Client: Which surface of my target, an acyl-CoA N-acyltransferase, does this nanobody cover?

The target is: MSNKSDPLNIRYRKANINDLPLIVTFLLEDELGKTRENKQSVLDQRYVDAFYKIDIDPNQYLMIVENDDEIIGTCHLTIMPSLTFTGQTRMQIEAVRVSEQFRGQKIGEWMMSAAINYGKSKGASIIQLTTNKKRLRAKKFYEKLGFEASHEGMKLYLEKKQ

The starting nanobody is: QVQLQESGGGLVQAGGSLRLSCAASGNGLDDYTFGWYRQAPGKEREFVAGILTSGTLYADSVKGRFTISRDNAKNTVYLQMNSLKPEDTAVYYCAAKNFDDSEKYWGQGTQVTVSS

The predicted pose of the binder on its target:
């Protein structure tokens, strides 16, 4: 069944441990800036440990987007209760990845709409994300969806990787 | 829960046009994707057109001839069918699906018959 036969079969679900190798593949491809066949064949235990920390946390949701049985995208959602705005809840979106064969904007837009829908169902009224300043197409994509680049992202790295 | 009611089917000559309507009711309709499917006698139901939050999609057999659209104020989805052919004869069904649902909601269907 091709992904063009029935686009209403696109759905999201929560990731399980069996999805983790593919999720890591999506992450590695983006970090390297292109698709590489040198994907690690051994799943680093640190990914497994992180997955279970995410999985047990009721405020975290690792989303898988499928077309029929084919995984076509992923993102990581974090619900953040807050005192600001008179106790409004926020949701952070991270690690947005879409399969390269499914060309970005339609599937990316669907996944972002699904993420927003998920956040609303958890009581979020503010959706937030950060994107690398060098990713101009990603910035335009999020702005098209209604995100506003109104704040500075600040990172402090406390520990260097070896 | 979503309820769907199709209308606008009928008999039309080849080369003609017809517009189907799908009235939707229920909660949270803004978050639903909608689509049109059809089933000809003795054949399986097939996708025709869909309107997602991200845009529209069409089966190759109808591309350029059919247009799906949505009027959010009326909660109604339309299928404009132009340049109709005898092979377009079928019962047309409206369907709706939420982002995390595994199943679709279906209407009762409306008959379209294209005579040569």
């Amino acid at each position: 069944m091709s992904n063009k036969s029935d686009p209403l079969n696109i759905r999201y679900r929560k990731a399980n441990i069996n999805d983790l190798p593919l999720i890591v593949t999506f992450l590695l491809e983006d970090e390297l800036g292109k698709t590489r066949e040198n994907k690690q064949s051994v799943l680093d235990q640190r990914y497994v440990d992180a997955f279970y920390k995410i999985d047990i946390d009721p405020n975290q949701y690792l989303m898988i987007v499928e077309n029929d049985d084919e995984i076509i995208g992923t993102c990581h959602l974090t619900i953040m209760p807050s005192l600001t705005f008179t106790g409004q809840t926020r949701m952070q979106i991270e690690a947005v990845r879409v399969s390269e064969q499914f060309r970005g904007q339609k599937i990316g837009e669907w996944m972002m709409s699904a993420a927003i829908n998920y956040g609303k169902s958890k009581g979020a009224s503010i959706i937030q994300l950060t994107t690398n300043k060098k990713r101009l197409r990603a910035k335009k994509f999020y702005e098209k969806l209604g995100f506003e680049a109104s704040h500075e992202g600040m990172k402090l790295y406390l520990e260097k990787k070896q | 829960q979503v309820q769907l009611q199709e209308s606008g089917g009928g008999l039309v000559q080849a080369g003609g046009s017809l517009r189907l309507s799908c009235a939707a009711s229920g909660n949270g309709l803004d978050d639903y994707t909608f689509g049109w499917y059809r089933q000809a006698p003795g054949k399986e139901r097939e996708f025709v057109a869909g309107i997602l939050t991200s845009g529209t999609l069409y089966a190759d057999s109808v591309k350029g001839r059919f247009t799906i659209s949505r009027d959010n104020a009326k909660n109604t989805v339309y299928l404009q069918m132009n340049s109709l052919k005898p092979e377009d004869t079928a019962v047309y069904y409206c369907a709706a699906k939420n982002f995390d649902d595994s199943e679709k909601y279906w209407g009762q269907g409306t008959q379209v018959t294209v005579s040569s």

Consultant: It covers the target's N-terminal stretch, around D6 to Y12, and a neighbouring, largely helical face from K106 to N117. Numbering is sequential along each chain, not by an antibody scheme. All structures and shifts in binding here are computed, not measured. Each mutant is compared with the parent, meaning the best design so far.

Client: Describe the change in predicted affinity from K97M/N98L/D100L.

Consultant: Predicted affinity falls. In the parent's CDR3, K97 lies against target L8 and hydrogen-bonds to the I10 backbone, D100 rests on target Y12, and N98 has no steady partner. Methionine cannot donate that hydrogen bond, a possible cost, but the mutant has no reliable pose.

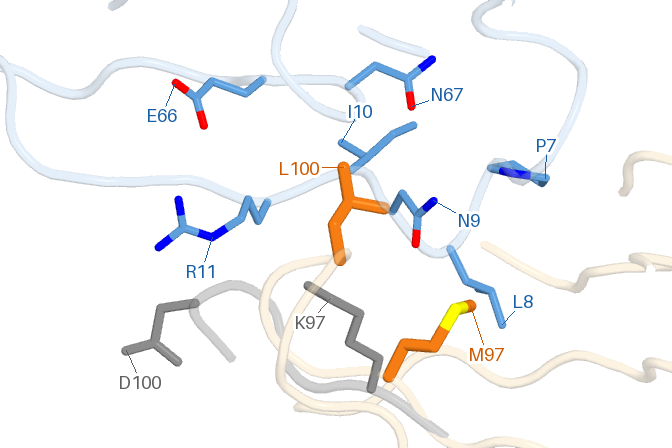
D100L and K97M are overlaid on the parent's pose near target L8 and I10, with old side chains gray, new ones orange and target residues blue. Dashes in these pictures mark polar contacts in a single prediction; only those that persist from model to model count as bonds in the text.

Client: Does F34Y/S54P/K97M improve complementarity at the interface?

Consultant: No, predicted binding worsens. Binder F34 in CDR1 only grazes target L8, while S54 in CDR2 sits against target E109. Proline could strain CDR2, and the K97 amine is again removed, though the mutant's placement is uncertain.

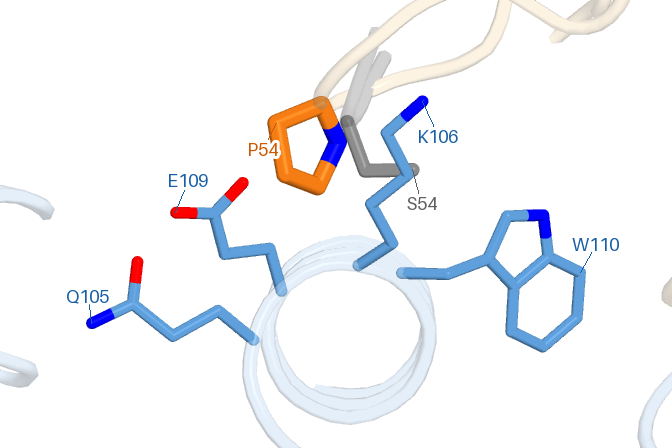
S54P is overlaid on the parent's pose beside target K106 and E109.

Client: Describe how F34L/L52N/F99Y binds compared with the parent.

Consultant: It is predicted to bind more weakly. Binder L52 and F99 both cover target W110, and F99 also meets Y12, S113, A114 and N117. More polar side chains may suit this partly aromatic patch poorly, but no dependable pose confirms that.

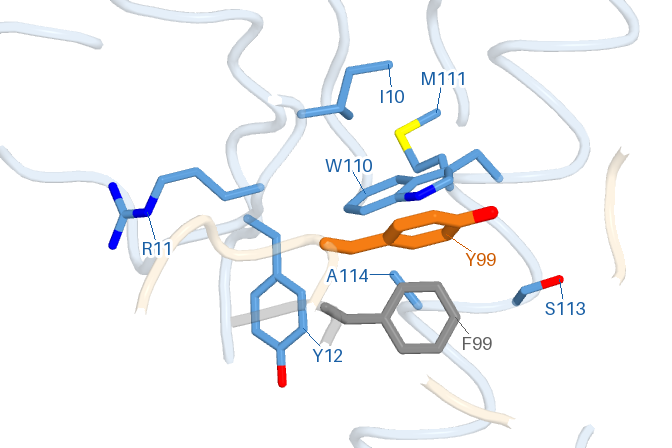
F99Y is overlaid on the parent's pose near target Y12 and W110.

Client: Can you tell me whether T33W/T56E/K104Y damages the interface?

Consultant: Yes, binding is expected to suffer. Binder T33 touches target L8, and T56 skims K106. Binder K104 makes a salt bridge to target D6 and a hydrogen bond to N9. The new contacts are unresolved, but tryptophan may crowd L8, and tyrosine lacks the charge to pair with D6.

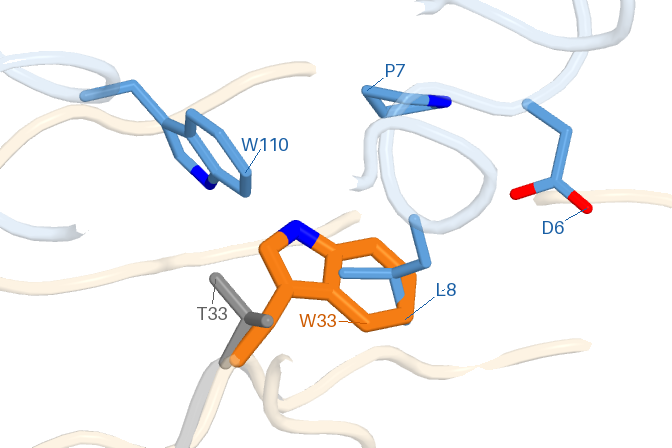
T33W is overlaid on the parent's pose by target P7 and L8.

Client: What does T53S/F99R/K104H do to binding?

Consultant: It weakens predicted binding, leaving no clear pose. Serine could keep binder T53's hydrogen bond to target S113. However, arginine brings charge to the site by target Y12 and W110, and mostly neutral histidine is a poor salt-bridge partner for D6.

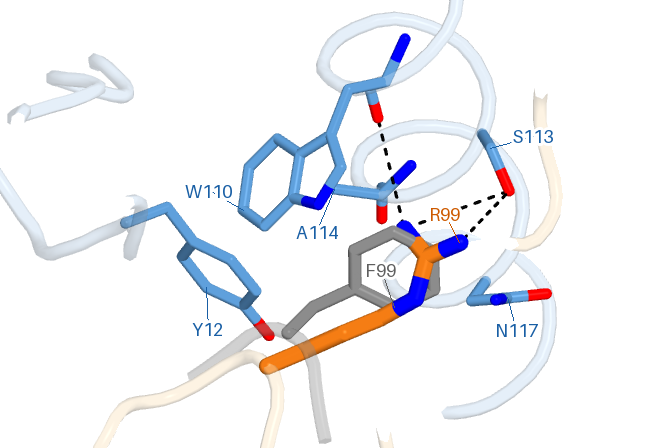
F99R is shown with target Y12, W110 and N117.

Client: Does F34L/N98G/D101E impair binding?

Consultant: Yes, modelled binding is impaired. The contacts don't explain it: these binder positions hardly engage the target, with D101 just brushing target R11, and the mutant cannot be placed reliably.

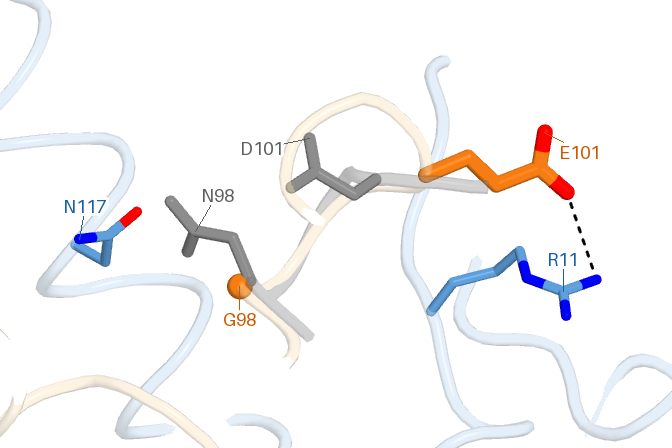
D101E and N98G are shown with target R11 and N117.

Client: How does predicted affinity respond to T53D/F99D/D101N?

Consultant: It falls. Aspartate replaces the binder ring covering target Y12 and W110, and another replaces the hydroxyl bonded to target S113. Burying carboxylates is costly, a plausible reason, though the new geometry is unknown.

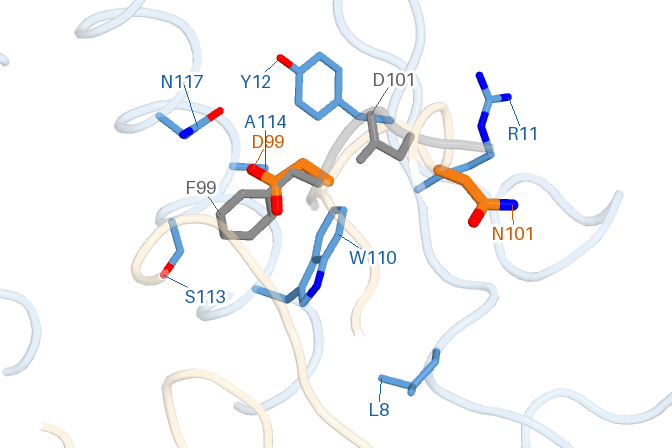
F99D and D101N are overlaid on the parent's pose near target R11, Y12 and W110.

Client: Does F34V/S54T/F99P make for a better fit?

Consultant: No, computed binding worsens, so the starting design remains the parent. Proline offers less surface than binder F99, which reaches from target Y12 to N117. Without a trustworthy pose, though, no single change can be blamed.

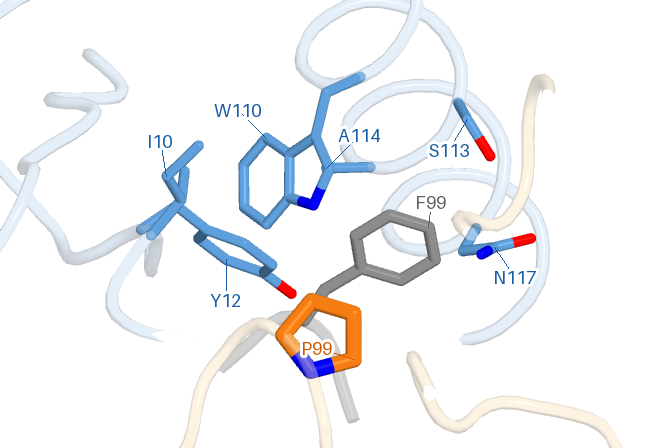
F99P is shown with target Y12, W110 and S113.

Client: How does S54T/L57Y/D101S compare with the parent?

Consultant: It is predicted to bind far more tightly and becomes the parent. Where binder S54 simply leaned on target E109, T54 nestles among E109, M112, S113 and L145, hydrogen-bonding to S113 and the E109 backbone. Binder Y57 keeps leucine's contacts with target P7 and K106 and adds hydrogen bonds to the K106 and W110 backbone.

Binder S101 still only brushes target R11. Meanwhile, binder L52 gains contact with target S113, and T53 loses its side-chain bond there. Threonine and tyrosine both combine packing surface with a hydroxyl, which probably suits this helix, although neither is tested alone.

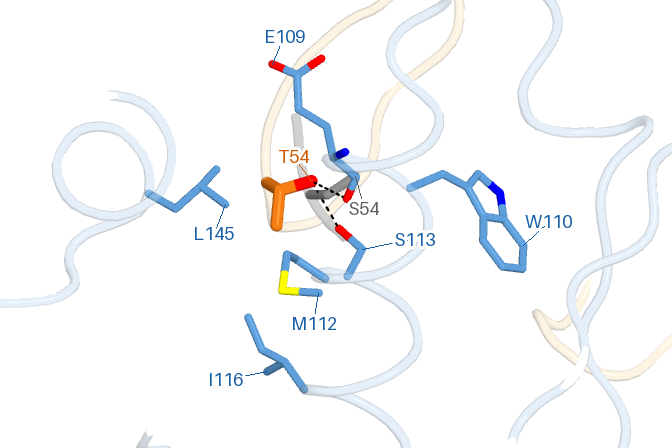
S54T is shown among target E109, M112, S113 and L145, with the old binder laid onto the new pose.

Client: Would you say G35K/G50S/L52F damages the interface?

Consultant: Yes, predicted binding suffers badly. Binder G35 and G50 lie just within reach of target L8 and P7, respectively, while L52 covers W110 and S113. The glycines may leave no room for side chains, but there is no settled pose to check.

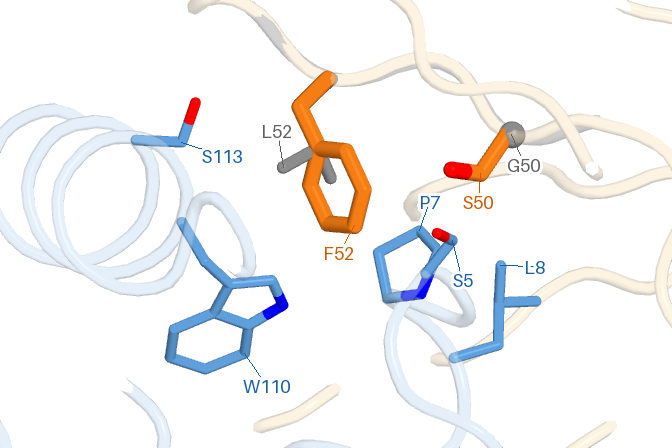
L52F and G50S are overlaid on the parent's pose near target P7 and W110.

Client: What is the effect of F34V/Y57K/F99P?

Consultant: It greatly weakens modelled binding. Lysine removes the binder tyrosine that bonds to the target backbone at K106 and W110, and proline removes the ring on target Y12. Either might matter, as the mutant's arrangement is unclear.

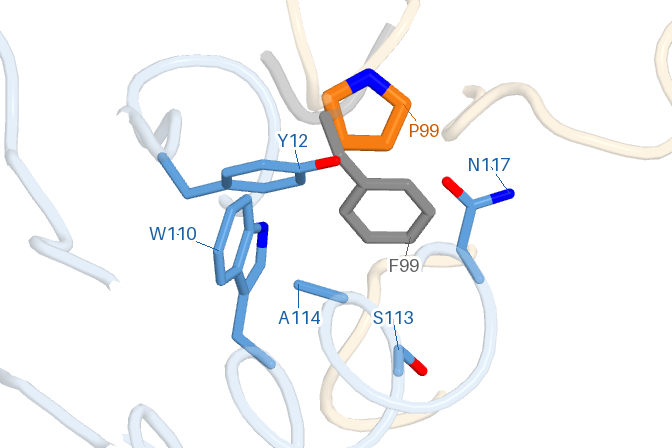
F99P is overlaid on the parent's pose beside target Y12 and W110.

Client: Does T53Y/Y57H/Y58D impair binding?

Consultant: Yes, severely, in the prediction. Binder H57 still meets target P7 and K106 but lacks tyrosine's backbone bonds, perhaps because it is shorter. Binder Y53 trades a backbone bond to target S113 for contact with I116, and D58, at a previously idle position, merely grazes target S5. Lost hydrogen bonds seem to outweigh the new packing.

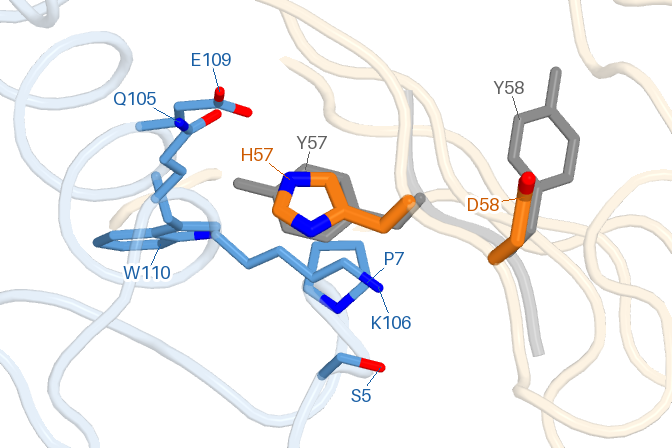
Y57H and Y58D are shown with target S5, P7 and K106.

Client: Describe what T33I/L52S/K97Y does to predicted affinity.

Consultant: It falls sharply, with no convincing pose. Binder T33 only skims target L8 in this parent. Serine would strip away L52's hydrophobic cover of target W110, and tyrosine may not reproduce K97's bond to the target I10 backbone.

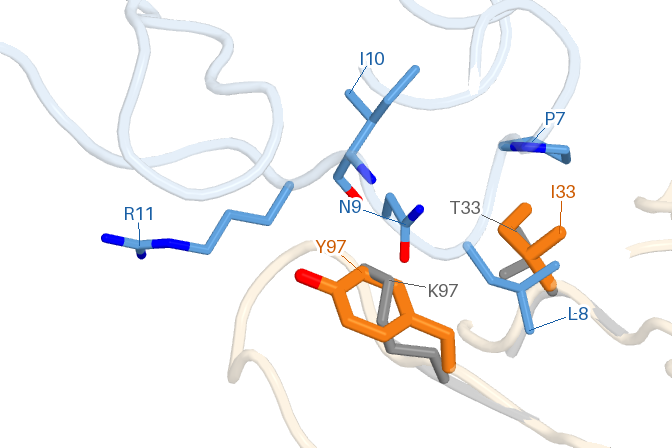
K97Y and T33I are overlaid on the parent's pose near target L8 and I10.

Client: Does T33V/L52F/F99P improve complementarity?

Consultant: Yes, predicted binding improves, and this becomes the parent. Binder V33 now sits against target P7 and L8, and F52 extends beyond W110 and S113 to A114. Binder P99 keeps the backbone bond to target Y12 and contact with Y12 and W110, but gives up S113, A114 and N117.

Binder T53 regains its side-chain bond to target S113, and Y57 gains packing on W110. Binder D31 loses its bond to target N117, and T54 its E109 bond and M112 contact. F52 may fill space that P99 vacates, which could explain why they succeed together after appearing separately in weaker mutants, though those carry other changes too.

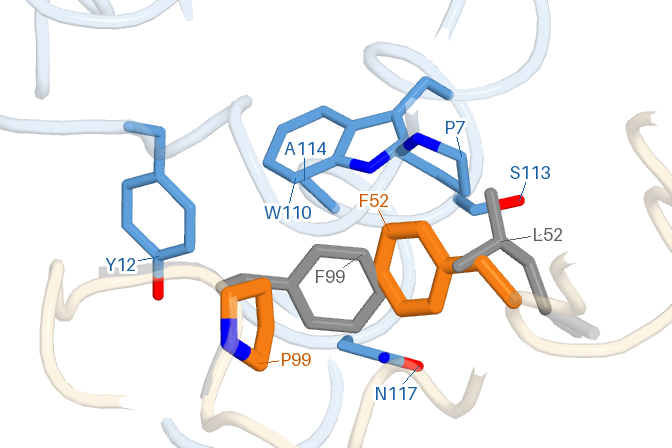
F99P and L52F are shown with target Y12, W110, S113 and A114.

Client: Describe how V33F/F52N/T53H binds relative to the parent.

Consultant: It is expected to bind far more weakly. Its contacts are uncertain, but phenylalanine may overfill valine's place by target P7 and L8. Asparagine removes the aromatic cover on target W110, and histidine replaces the hydroxyl bonded to S113.

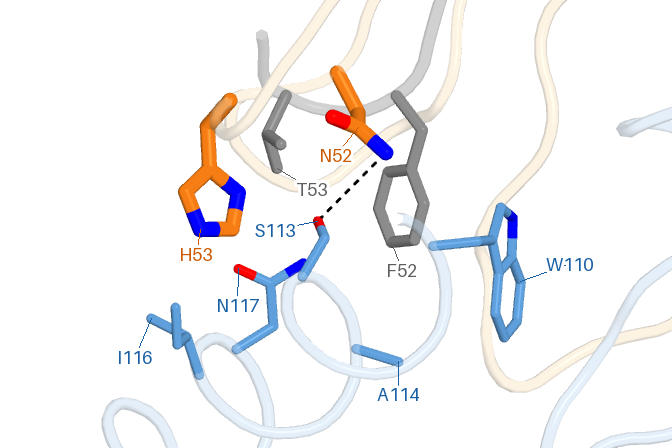
T53H and F52N are shown with target W110, S113 and N117.

Client: Can you tell me whether F52V/T53F/K97R harms the interface?

Consultant: Yes, computed binding suffers greatly. Binder V52 reaches only target W110, and F53 touches S113, A114 and N117 but loses the hydrogen bond. Binder R97 bonds to the target backbone at L8 and N9 instead of I10, bringing its charge near target R11, where repulsion is likely. Binder V33's contact with target P7 and S102's bond to R11 also disappear.

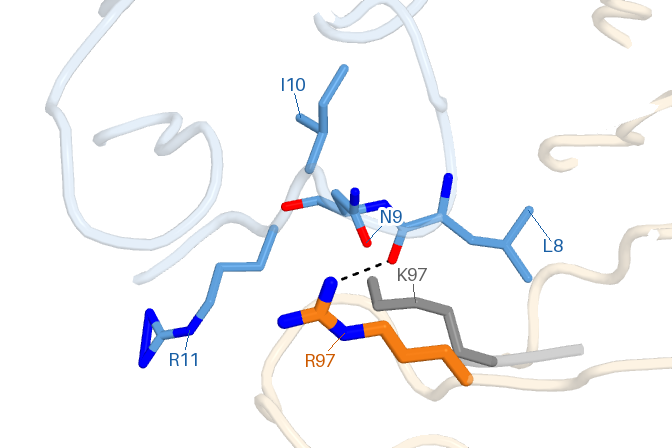
K97R is shown with target L8, N9, I10 and R11.

Client: What does V33L/G35F/Y57E do to binding?

Consultant: It weakens predicted binding drastically, so the parent stays. No firm pose emerges, but larger binder residues at 33 and 35 could crowd target L8. Glutamate also lacks tyrosine's ring and donor hydroxyl, which nearness to the positive target K106 may not offset.

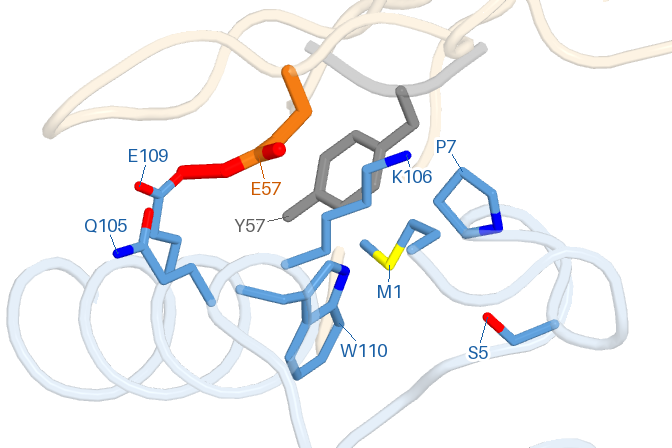
Y57E is shown with target P7, K106 and W110.

Client: Which design is best overall?

Consultant: The one carrying T33V/L52F/S54T/L57Y/F99P/D101S, with a confidently modelled interface and far better predicted binding than the start.

Its sequence is: QVQLQESGGGLVQAGGSLRLSCAASGNGLDDYVFGWYRQAPGKEREFVAGIFTTGTYYADSVKGRFTISRDNAKNTVYLQMNSLKPEDTAVYYCAAKNPDSSEKYWGQGTQVTVSS

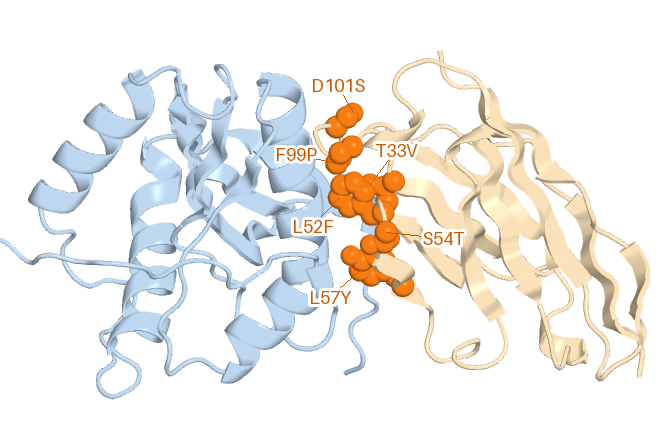
The final complex shows the target in pale blue and the binder in pale orange, with side chains that differ from the start as orange spheres.

Client: What does this target want from a binder?

Consultant: The predictions favor a closely fitted hydrophobic centre: compact binder V33 on target P7 and L8, aromatic F52 on W110 and A114, and P99 against Y12 and W110. Framework Y37 and F47 cover target D6 to L8.

Around that, they favor hydroxyl-bearing binder T53 and T54 at target S113, and Y57 reaching the backbone at K106 and W110. Binder lysines 97 and 104 flank target L8, bonding to the I10 backbone and N9, respectively.

Because the changes come in groups, warnings about single binder positions are inferences. The predictions lean against bulk at 33 and 35, small or polar residues at 52, charge at 57 or 99, and replacing T53 or either lysine.